Target, a UrcA family protein from Alphaproteobacteria: MFRTLLASVAAVGFAGSAFAGTVFTAELESPVTKAEKIVAAKVLWNCEDTTCTAEMSRKTATVRTCKKVVKKIGKVSEFASASGALSAEELEVCNEAAK

Starting binder, a 66-residue minibinder: SDDDDNFKDPRIKRLYRRYYPPVYRRVYRRYVRKNGDGSSEEAREAIKDEADDEVDEIIQKILKSS

Computed backbone of the complex, before any changes:
């Protein structure tokens, strides 16, 4: 929020954020035992139960990014961002990198 | 470290700057020894991906130990 609470001015206050992050979600085949921090694809993932989430700069969910994630956290049943989810075929290719 | 990525976490950004150069050099040397060349587009992409993965793992271990 702003010290001046000016939402329309986009000058320096809150508008100083140059990038809008995109939330990515990975659904794990097996839940984590405790809330866990994972570093993959240059970002921090927060994993709880079967769901891992991260915020990345403006990236569509791709097989390439998915592969980087499954190498660290294991196979996933879903990999998606706000822009869309990987298809079943893409998930199959991604999960090959898990092992 | 690459400037085309916008790091959201300043701690991860600092750790990447610290560890990426030596890891990249090690990965590059290993790749060239195995494949004979490291300058093609495919080679550069593969080397960057592998180096990124290794640095991610290093940073994860650091964050888990703190």
């Amino acid at each position: 929020m702003f010290r001046t609470l000016l939402a329309s001015v986009a000058a320096v206050g809150f508008a100083g954020s140059a990038f809008a992050g995109t939330v990515f979600t990975a659904e794990l085949e097996s839940p984590v035992t405790k809330a866990e921090k994972i570093v993959a694809a240059k970002v921090l993932w927060n994993c709880e139960d079967t769901t891992c989430t991260a915020e990345m700069s403006r990236k569509t969910a791709t097989v390439r990014t998915c592969k980087k994630v499954v190498k660290k956290i294991g196979k996933v049943s879903e990999f998606a961002s706000a822009s869309g989810a990987l298809s079943a075929e893409e998930l199959e290719v991604c999960n090959e990198a898990a092992k | 470290s690459d400037d085309d990525d916008n790091f959201k976490d300043p701690r991860i950004k600092r750790l990447y700057r610290r560890y990426y150069p030596p890891v990249y050099r090690r990965v590059y040397r290993r790749y060239v020894r195995k494949n004979g060349d490291g300058s093609s587009e495919e080679a550069r992409e593969a080397i960057k991906d592998e180096a990124d993965d290794e640095v991610d793992e290093i940073i994860q271990k650091i964050l888990k130990s703190s």

The site has a helix rich in positive charge, with the target's R64, K68, K71 and K72, and a strand through I38, V39 and A40 that leads into a loop at A41 and K42. The binder meets it mostly with its acidic third helix. Every structure and outcome here is computed, and none is measured. Each variant is compared with the baseline, the best design so far.

## Variant 1: Y16F and D53E

The binder's Y16, in helix 2, rests against the target's K42, and D53, in helix 3, forms salt bridges with the target's K68 and K71. Are Y16F and D53E bad news for binding?

Prediction: Yes, bad news. The baseline stays.

F16 still touches K42, but E53 pairs only with K71, and the binder's D49 loses a backbone hydrogen bond to K68. The longer acid may fit less well between the lysines, though the lost hydroxyl could also matter.

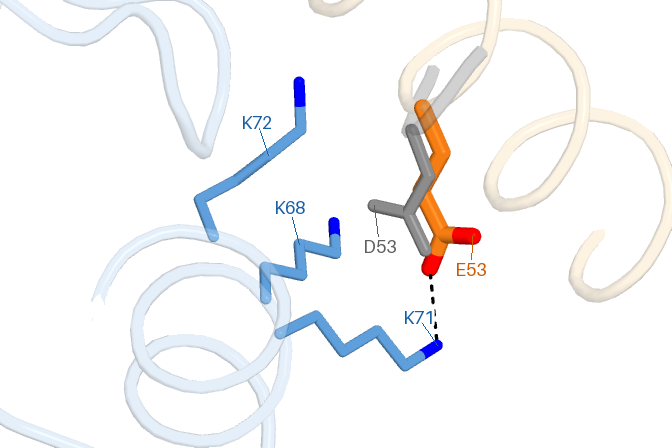
D53E beside the target's K68, K71 and K72, with the old side chain gray, the new one orange and target residues blue. The close-ups each come from a single predicted structure, whose polar contacts are dashed; only those that persist from model to model count as bonds in the text.

## Variant 2: D52L and E57Y

In helix 3, D52 pairs with the target's K42 and E57 with its K72. Do D52L and E57Y make a weaker binder?

Prediction: Yes, much weaker.

L52 lies against K42 with no charge to offer, and Y57 only grazes K72. Giving up salt bridges to these lysines probably explains the drop.

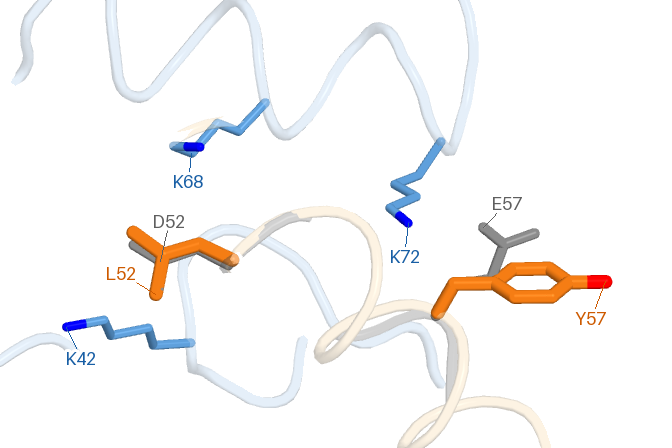
D52L and E57Y with the target's K42, K68 and K72.

## Variant 3: K48E and E57D

The binder's K48, in helix 3, has no lasting contact, while E57 pairs with the target's K72. Are K48E and E57D beneficial, detrimental or neutral?

Prediction: Beneficial. Both enter the baseline.

E48 forms a salt bridge with the target's R64, and D57 keeps the one with K72. The binder's D49 now nestles against R64 and K68, although D53 loses its pairing with K68. Reversing a positive charge near an arginine is a plausible cause, but neither mutation is tested alone.

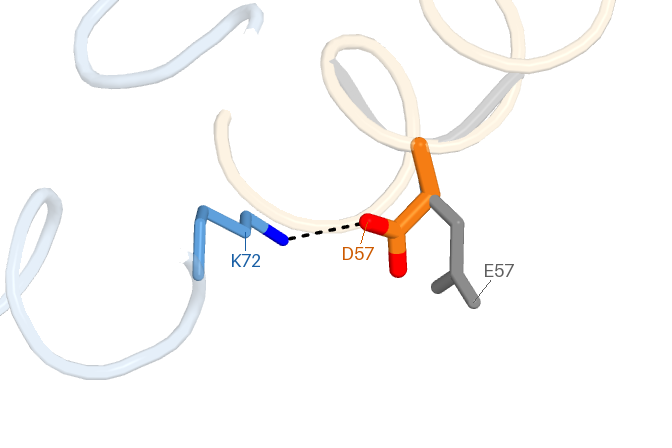
E57D and the target's K72, with the old binder laid onto the new pose.

## Variant 4: Y16F and D56N

The binder's Y16 touches the target's K42. D56, in helix 3, sits against the target's V39 and A40 and hydrogen-bonds to the backbone of A41 and K42. What is the binding outcome of Y16F with D56N?

Prediction: A large reduction.

No reliable bound arrangement emerges. Variant 1 keeps one despite Y16F, so suspicion falls on D56N. A neutral amide is generally a poorer partner for backbone NH groups than a charged carboxylate.

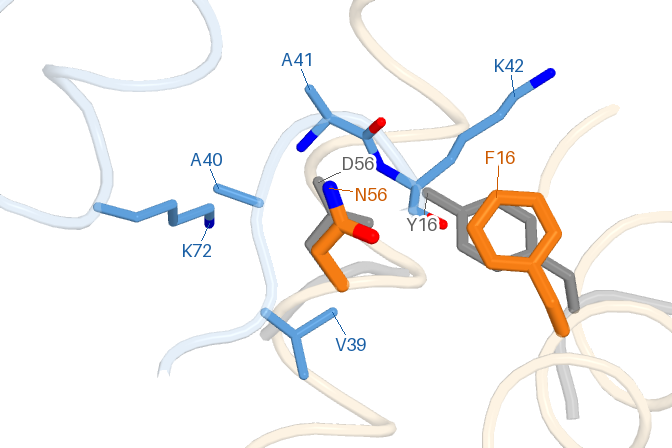
D56N and Y16F with the target's V39, A40, A41, K42 and K72.

## Variant 5: D56E

D56E lengthens the binder's acid that holds the target's A41 and K42 backbone. Is that bad news for binding?

Prediction: Yes, it is.

E56 makes the same local contacts, but the binder's E48 and D49 lose contacts with the target's R64. The extra methylene may shift helix 3, so that the cost appears some turns away.

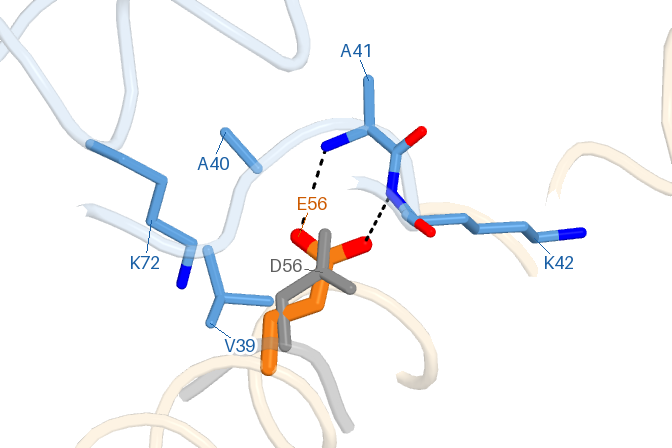
D56E with the target's V39, A40, A41, K42 and K72.

## Variant 6: K64R and S66I

Near the binder's C-terminus, K64 only brushes the target's E36 in the baseline, and S66 has no stable partner. Do K64R and S66I weaken binding?

Prediction: No, binding is about unchanged. Neither is kept.

The binder's new R64 pairs with E36, while I66 finds no partner. An exposed salt bridge at the edge of the site may simply add little.

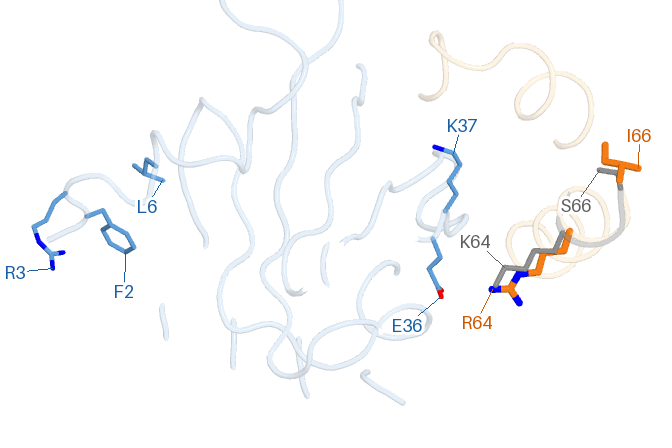
K64R and S66I with the target's F2, R3, L6, E36 and K37.

## Variant 7: K8Y and I59F

The binder's K8, in the loop after helix 1, pairs with the target's E55 and hydrogen-bonds to its F19 backbone. I59, in helix 3, lightly touches the target's V39. Which label fits K8Y with I59F: beneficial, detrimental or neutral?

Prediction: Strongly detrimental.

Y8 lies against F19, G21 and E55, and F59 against V39. The rings apparently fail to make up for the lysine's polar bonds, or their bulk is awkward here. The two effects cannot be separated.

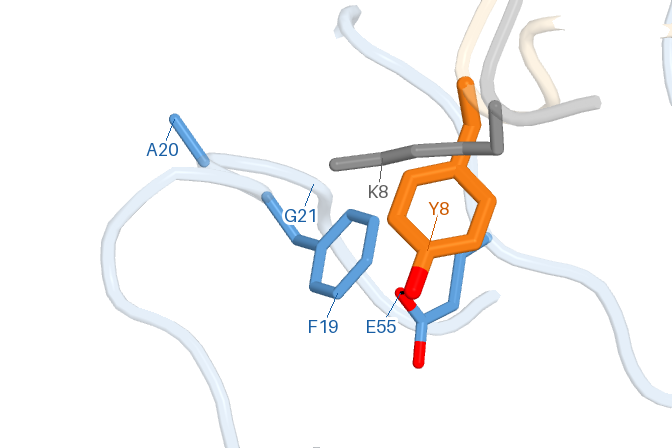
K8Y with the target's F19, A20, G21 and E55.

## Variant 8: E45D and D56E

In helix 3, E45 leans on the target's R64, and D56 holds the backbone of the target's A41 and K42. What happens to binding with E45D and D56E?

Prediction: A large reduction.

D45 no longer reaches the target, and E56 loses the hydrogen bond to A41. The result is worse than D56E alone, suggesting that glutamate's length matters at position 45.

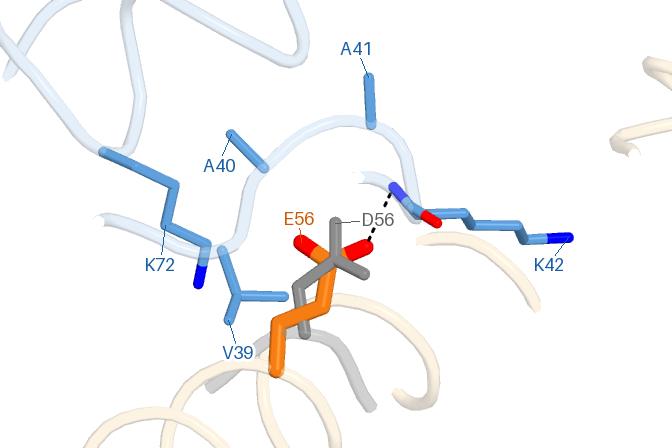
D56E near the target's V39, A40, A41, K42 and K72.

## Variant 9: E45Y and D56E

Here E45Y puts a ring where the binder meets the target's R64, and D56E again lengthens the acid at the target's loop. Is this pair bad news for binding?

Prediction: Yes, very bad news.

E56 keeps the loop hydrogen bonds, but Y45 scarcely meets R64. This also does worse than D56E alone. Together with variant 8, it suggests that position 45 needs both reach and negative charge.

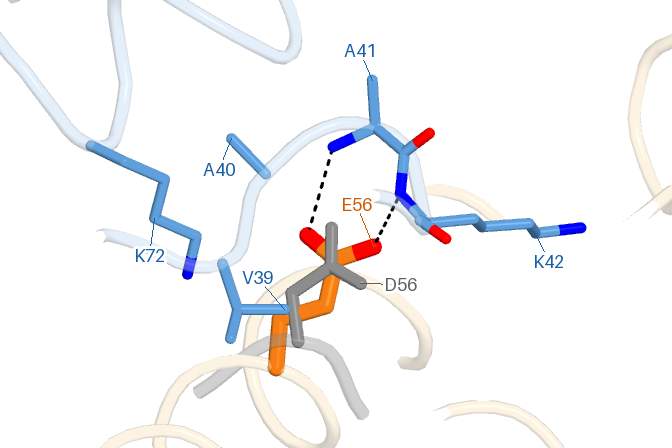
D56E shown against the target's V39, A40, A41, K42 and K72.

## Variant 10: D56I and Q60F

The binder's D56 bonds to the target's loop backbone. A turn along helix 3, Q60 touches the target's V39 and hydrogen-bonds to the backbone of K37 and V39. Do D56I and Q60F make a weaker binder?

Prediction: Yes, far weaker.

The binder finds no dependable placement. The strand's hydrophobic side chains might seem to invite oily partners, but neither replacement can hydrogen-bond to its backbone or the loop's, which is the likely problem.

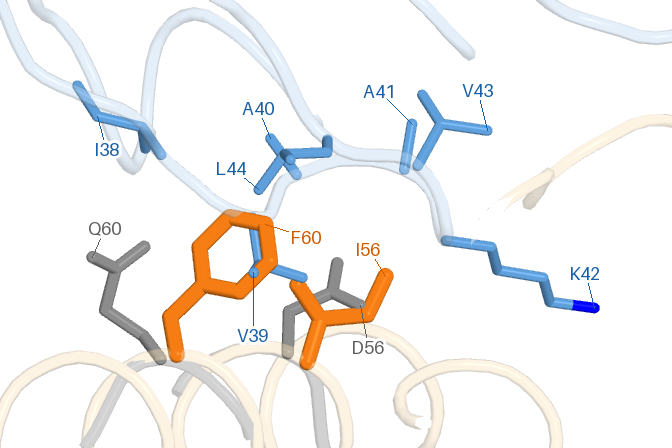
D56I and Q60F, laid onto the earlier design's pose, with the target's I38 through L44.

## Variant 11: K8N

The binder's K8 reaches the target's E55 and F19 backbone. Is the shorter, neutral side chain of K8N beneficial, detrimental or neutral?

Prediction: Beneficial. K8N joins the baseline.

N8 sits against the target's E55 and M56 and hydrogen-bonds to S57. The binder's D5 gains backbone-to-backbone bonds with S57 and R58, and its N6 bonds to the target's A41 backbone. A small polar residue seems to let the N-terminal segment settle onto the target, outweighing the lost salt bridge.

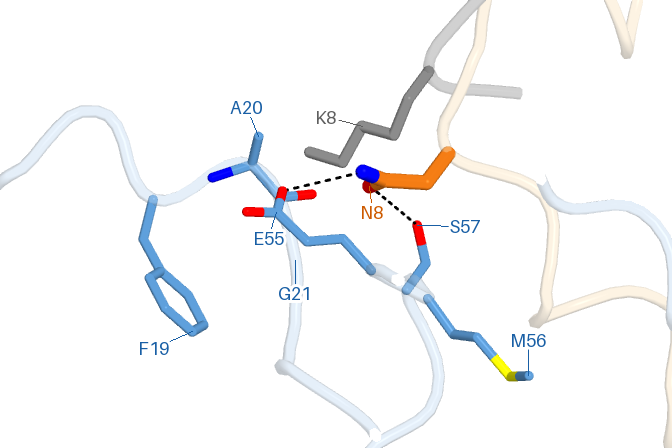
K8N with the target's F19, A20, G21, E55, M56 and S57.

## Variant 12: F7Y

In the same binder loop, F7 rests on the target's K42, and its backbone bonds to the target's S57. What is the binding outcome of F7Y?

Prediction: A reduction.

Y7 still touches K42, but the S57 bond goes. The binder's D2, D3 and D4 also lose salt bridges with the target's R64, K68 and K42, respectively. The added hydroxyl may nudge the N-terminal segment out of position.

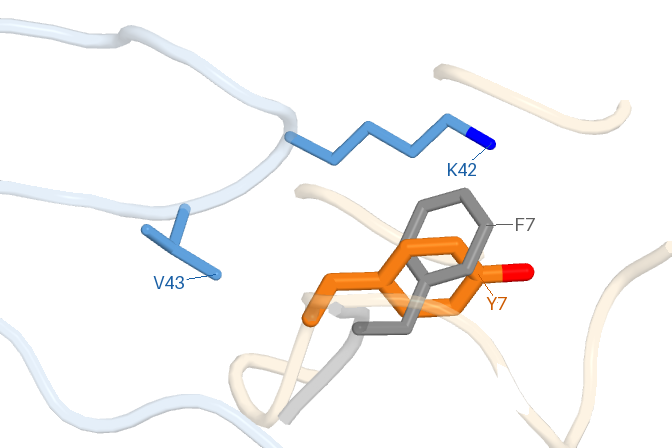
F7Y with the target's K42 and V43.

## Variant 13: N8S and D56Y

The binder's N8 hydrogen-bonds to the target's S57, and D56 to the target's A41 and K42 backbone. Are N8S and D56Y bad news for binding?

Prediction: Yes, very bad news.

The complex has no convincing arrangement. Tyrosine is probably too bulky for the aspartate's spot and lacks its charge, in line with the other changes at 56. The part played by N8S is unknown.

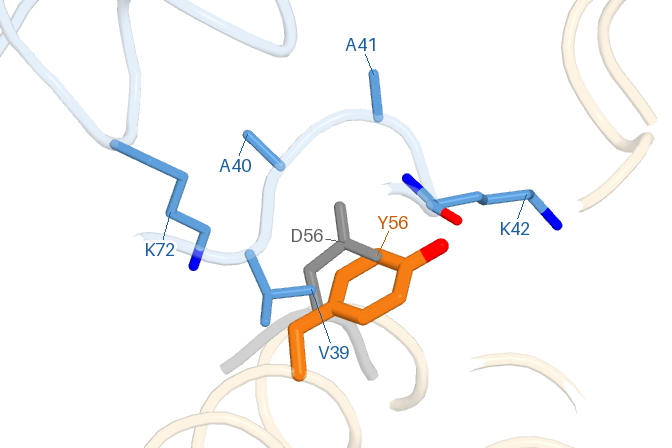
D56Y with the target's V39, A40, A41, K42 and K72.

## Variant 14: D3E and D57E

The binder's D3, in helix 1, touches the target's K42 and pairs with K68, while D57 pairs with the target's K72. Do D3E and D57E weaken binding?

Prediction: No, they strengthen it. Both are carried forward.

E3 keeps K68, adds a salt bridge with R58, lies against R64 and hydrogen-bonds to T65. E57, the starting residue restored, still pairs with K72, which the binder's Q60 now also reaches. The longer reach of E3 is a likely contributor, though it is never tested alone.

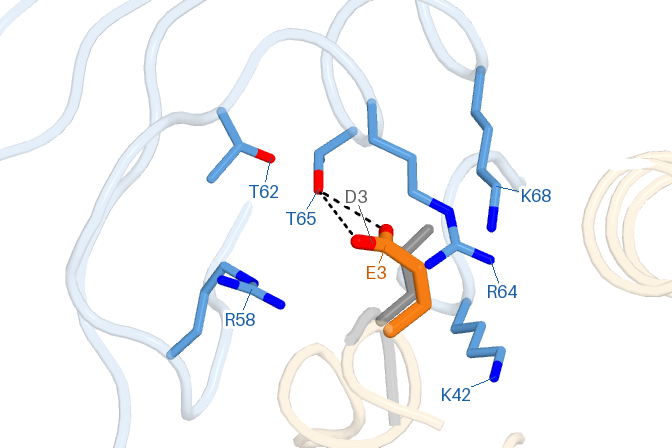
D3E with the target's K42, R58, T62, R64, T65 and K68.

## Variant 15: F7D and D49Y

The binder's F7 rests on the target's K42, and D49, in helix 3, pairs with the target's R64 and K68. Are F7D and D49Y beneficial, detrimental or neutral?

Prediction: Strongly detrimental.

D7 makes no lasting contact, so an acid near a lysine is not automatically useful. Y49 touches K67, K68 and K71 and bonds to the K67 backbone, but has no salt bridges. Both the lost ring and the lost charge may count.

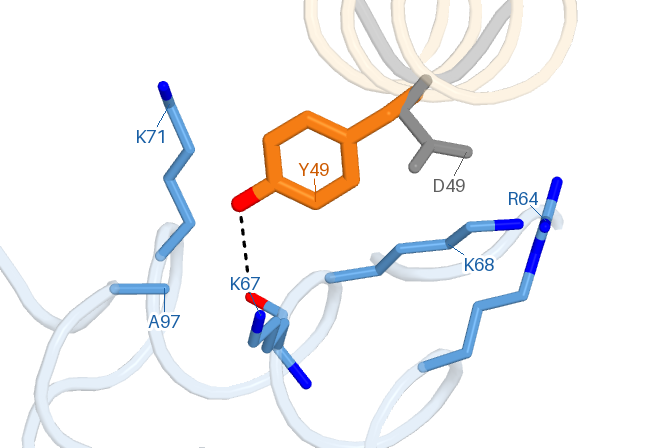
D49Y with the target's R64, K67, K68, K71 and A97.

## Variant 16: F7L and D49S

F7L shrinks the binder side chain lying on the target's K42, and D49S removes the acid shared by the target's R64 and K68. What is the binding outcome?

Prediction: A large reduction.

L7 still touches K42 but loses the backbone bond to S57, and S49 only skims K68 and K71. The binder's E3 also loses its pairing with K68. As in variant 15, removing the charge at 49 is a likely cost, entangled with the change at 7.

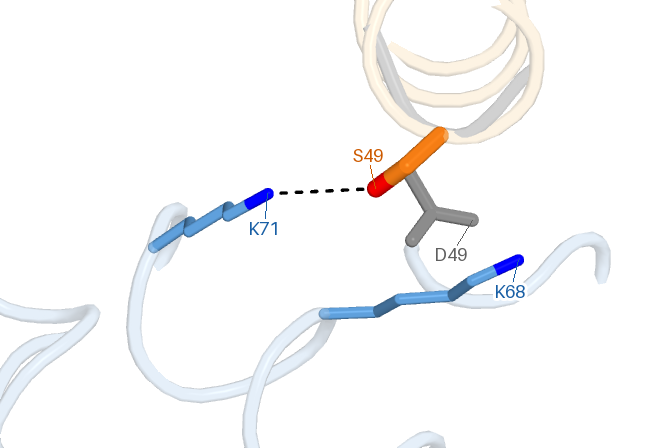
D49S and the target's K68 and K71, with the old binder laid onto the new pose.

## What this target wants

The best design is variant 14, which differs from the start by D3E, K8N and K48E. It is predicted to bind far better, with a confidently modelled interface.

Final binder: SDEDDNFNDPRIKRLYRRYYPPVYRRVYRRYVRKNGDGSSEEAREAIEDEADDEVDEIIQKILKSS

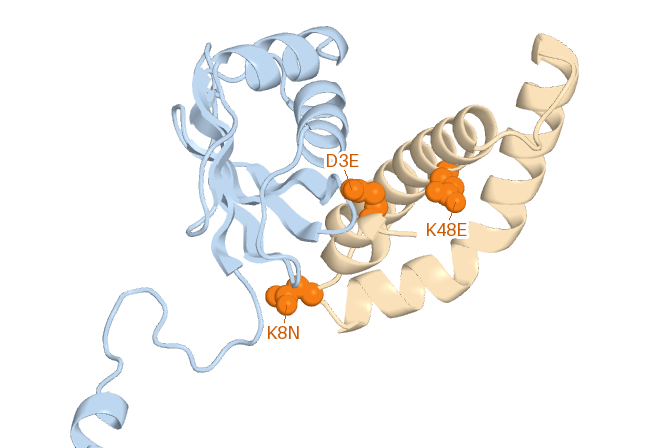
The final complex, with the target pale blue, the binder pale orange and side chains that differ from the start as orange spheres.

The predictions favor acids facing the target's basic residues: binder E45, E48 and D49 at R64, D49 and D52 at K68, D52 also at K42, D53 at K71 and E57 at K72. Length matters too. Glutamate is preferred at 45 and probably at 3, while either acid keeps the salt bridge at 57.

They favor aspartate at binder position 56, bonded to the target's A41 and K42 backbone, since every variant that changes it fares worse. Nearby, the binder's I59 and Q60 cover the target's V39, with Q60 also bonding to its backbone. At the N-terminal end, the preference is for phenylalanine at 7 against the target's K42 and asparagine at 8 beside its S57.

The models argue against replacing interface acids with neutral residues, lengthening D56 or adding a hydroxyl to F7. No variant that introduces an aromatic ring improves predicted binding, and the changes tried at the C-terminal tip make little difference.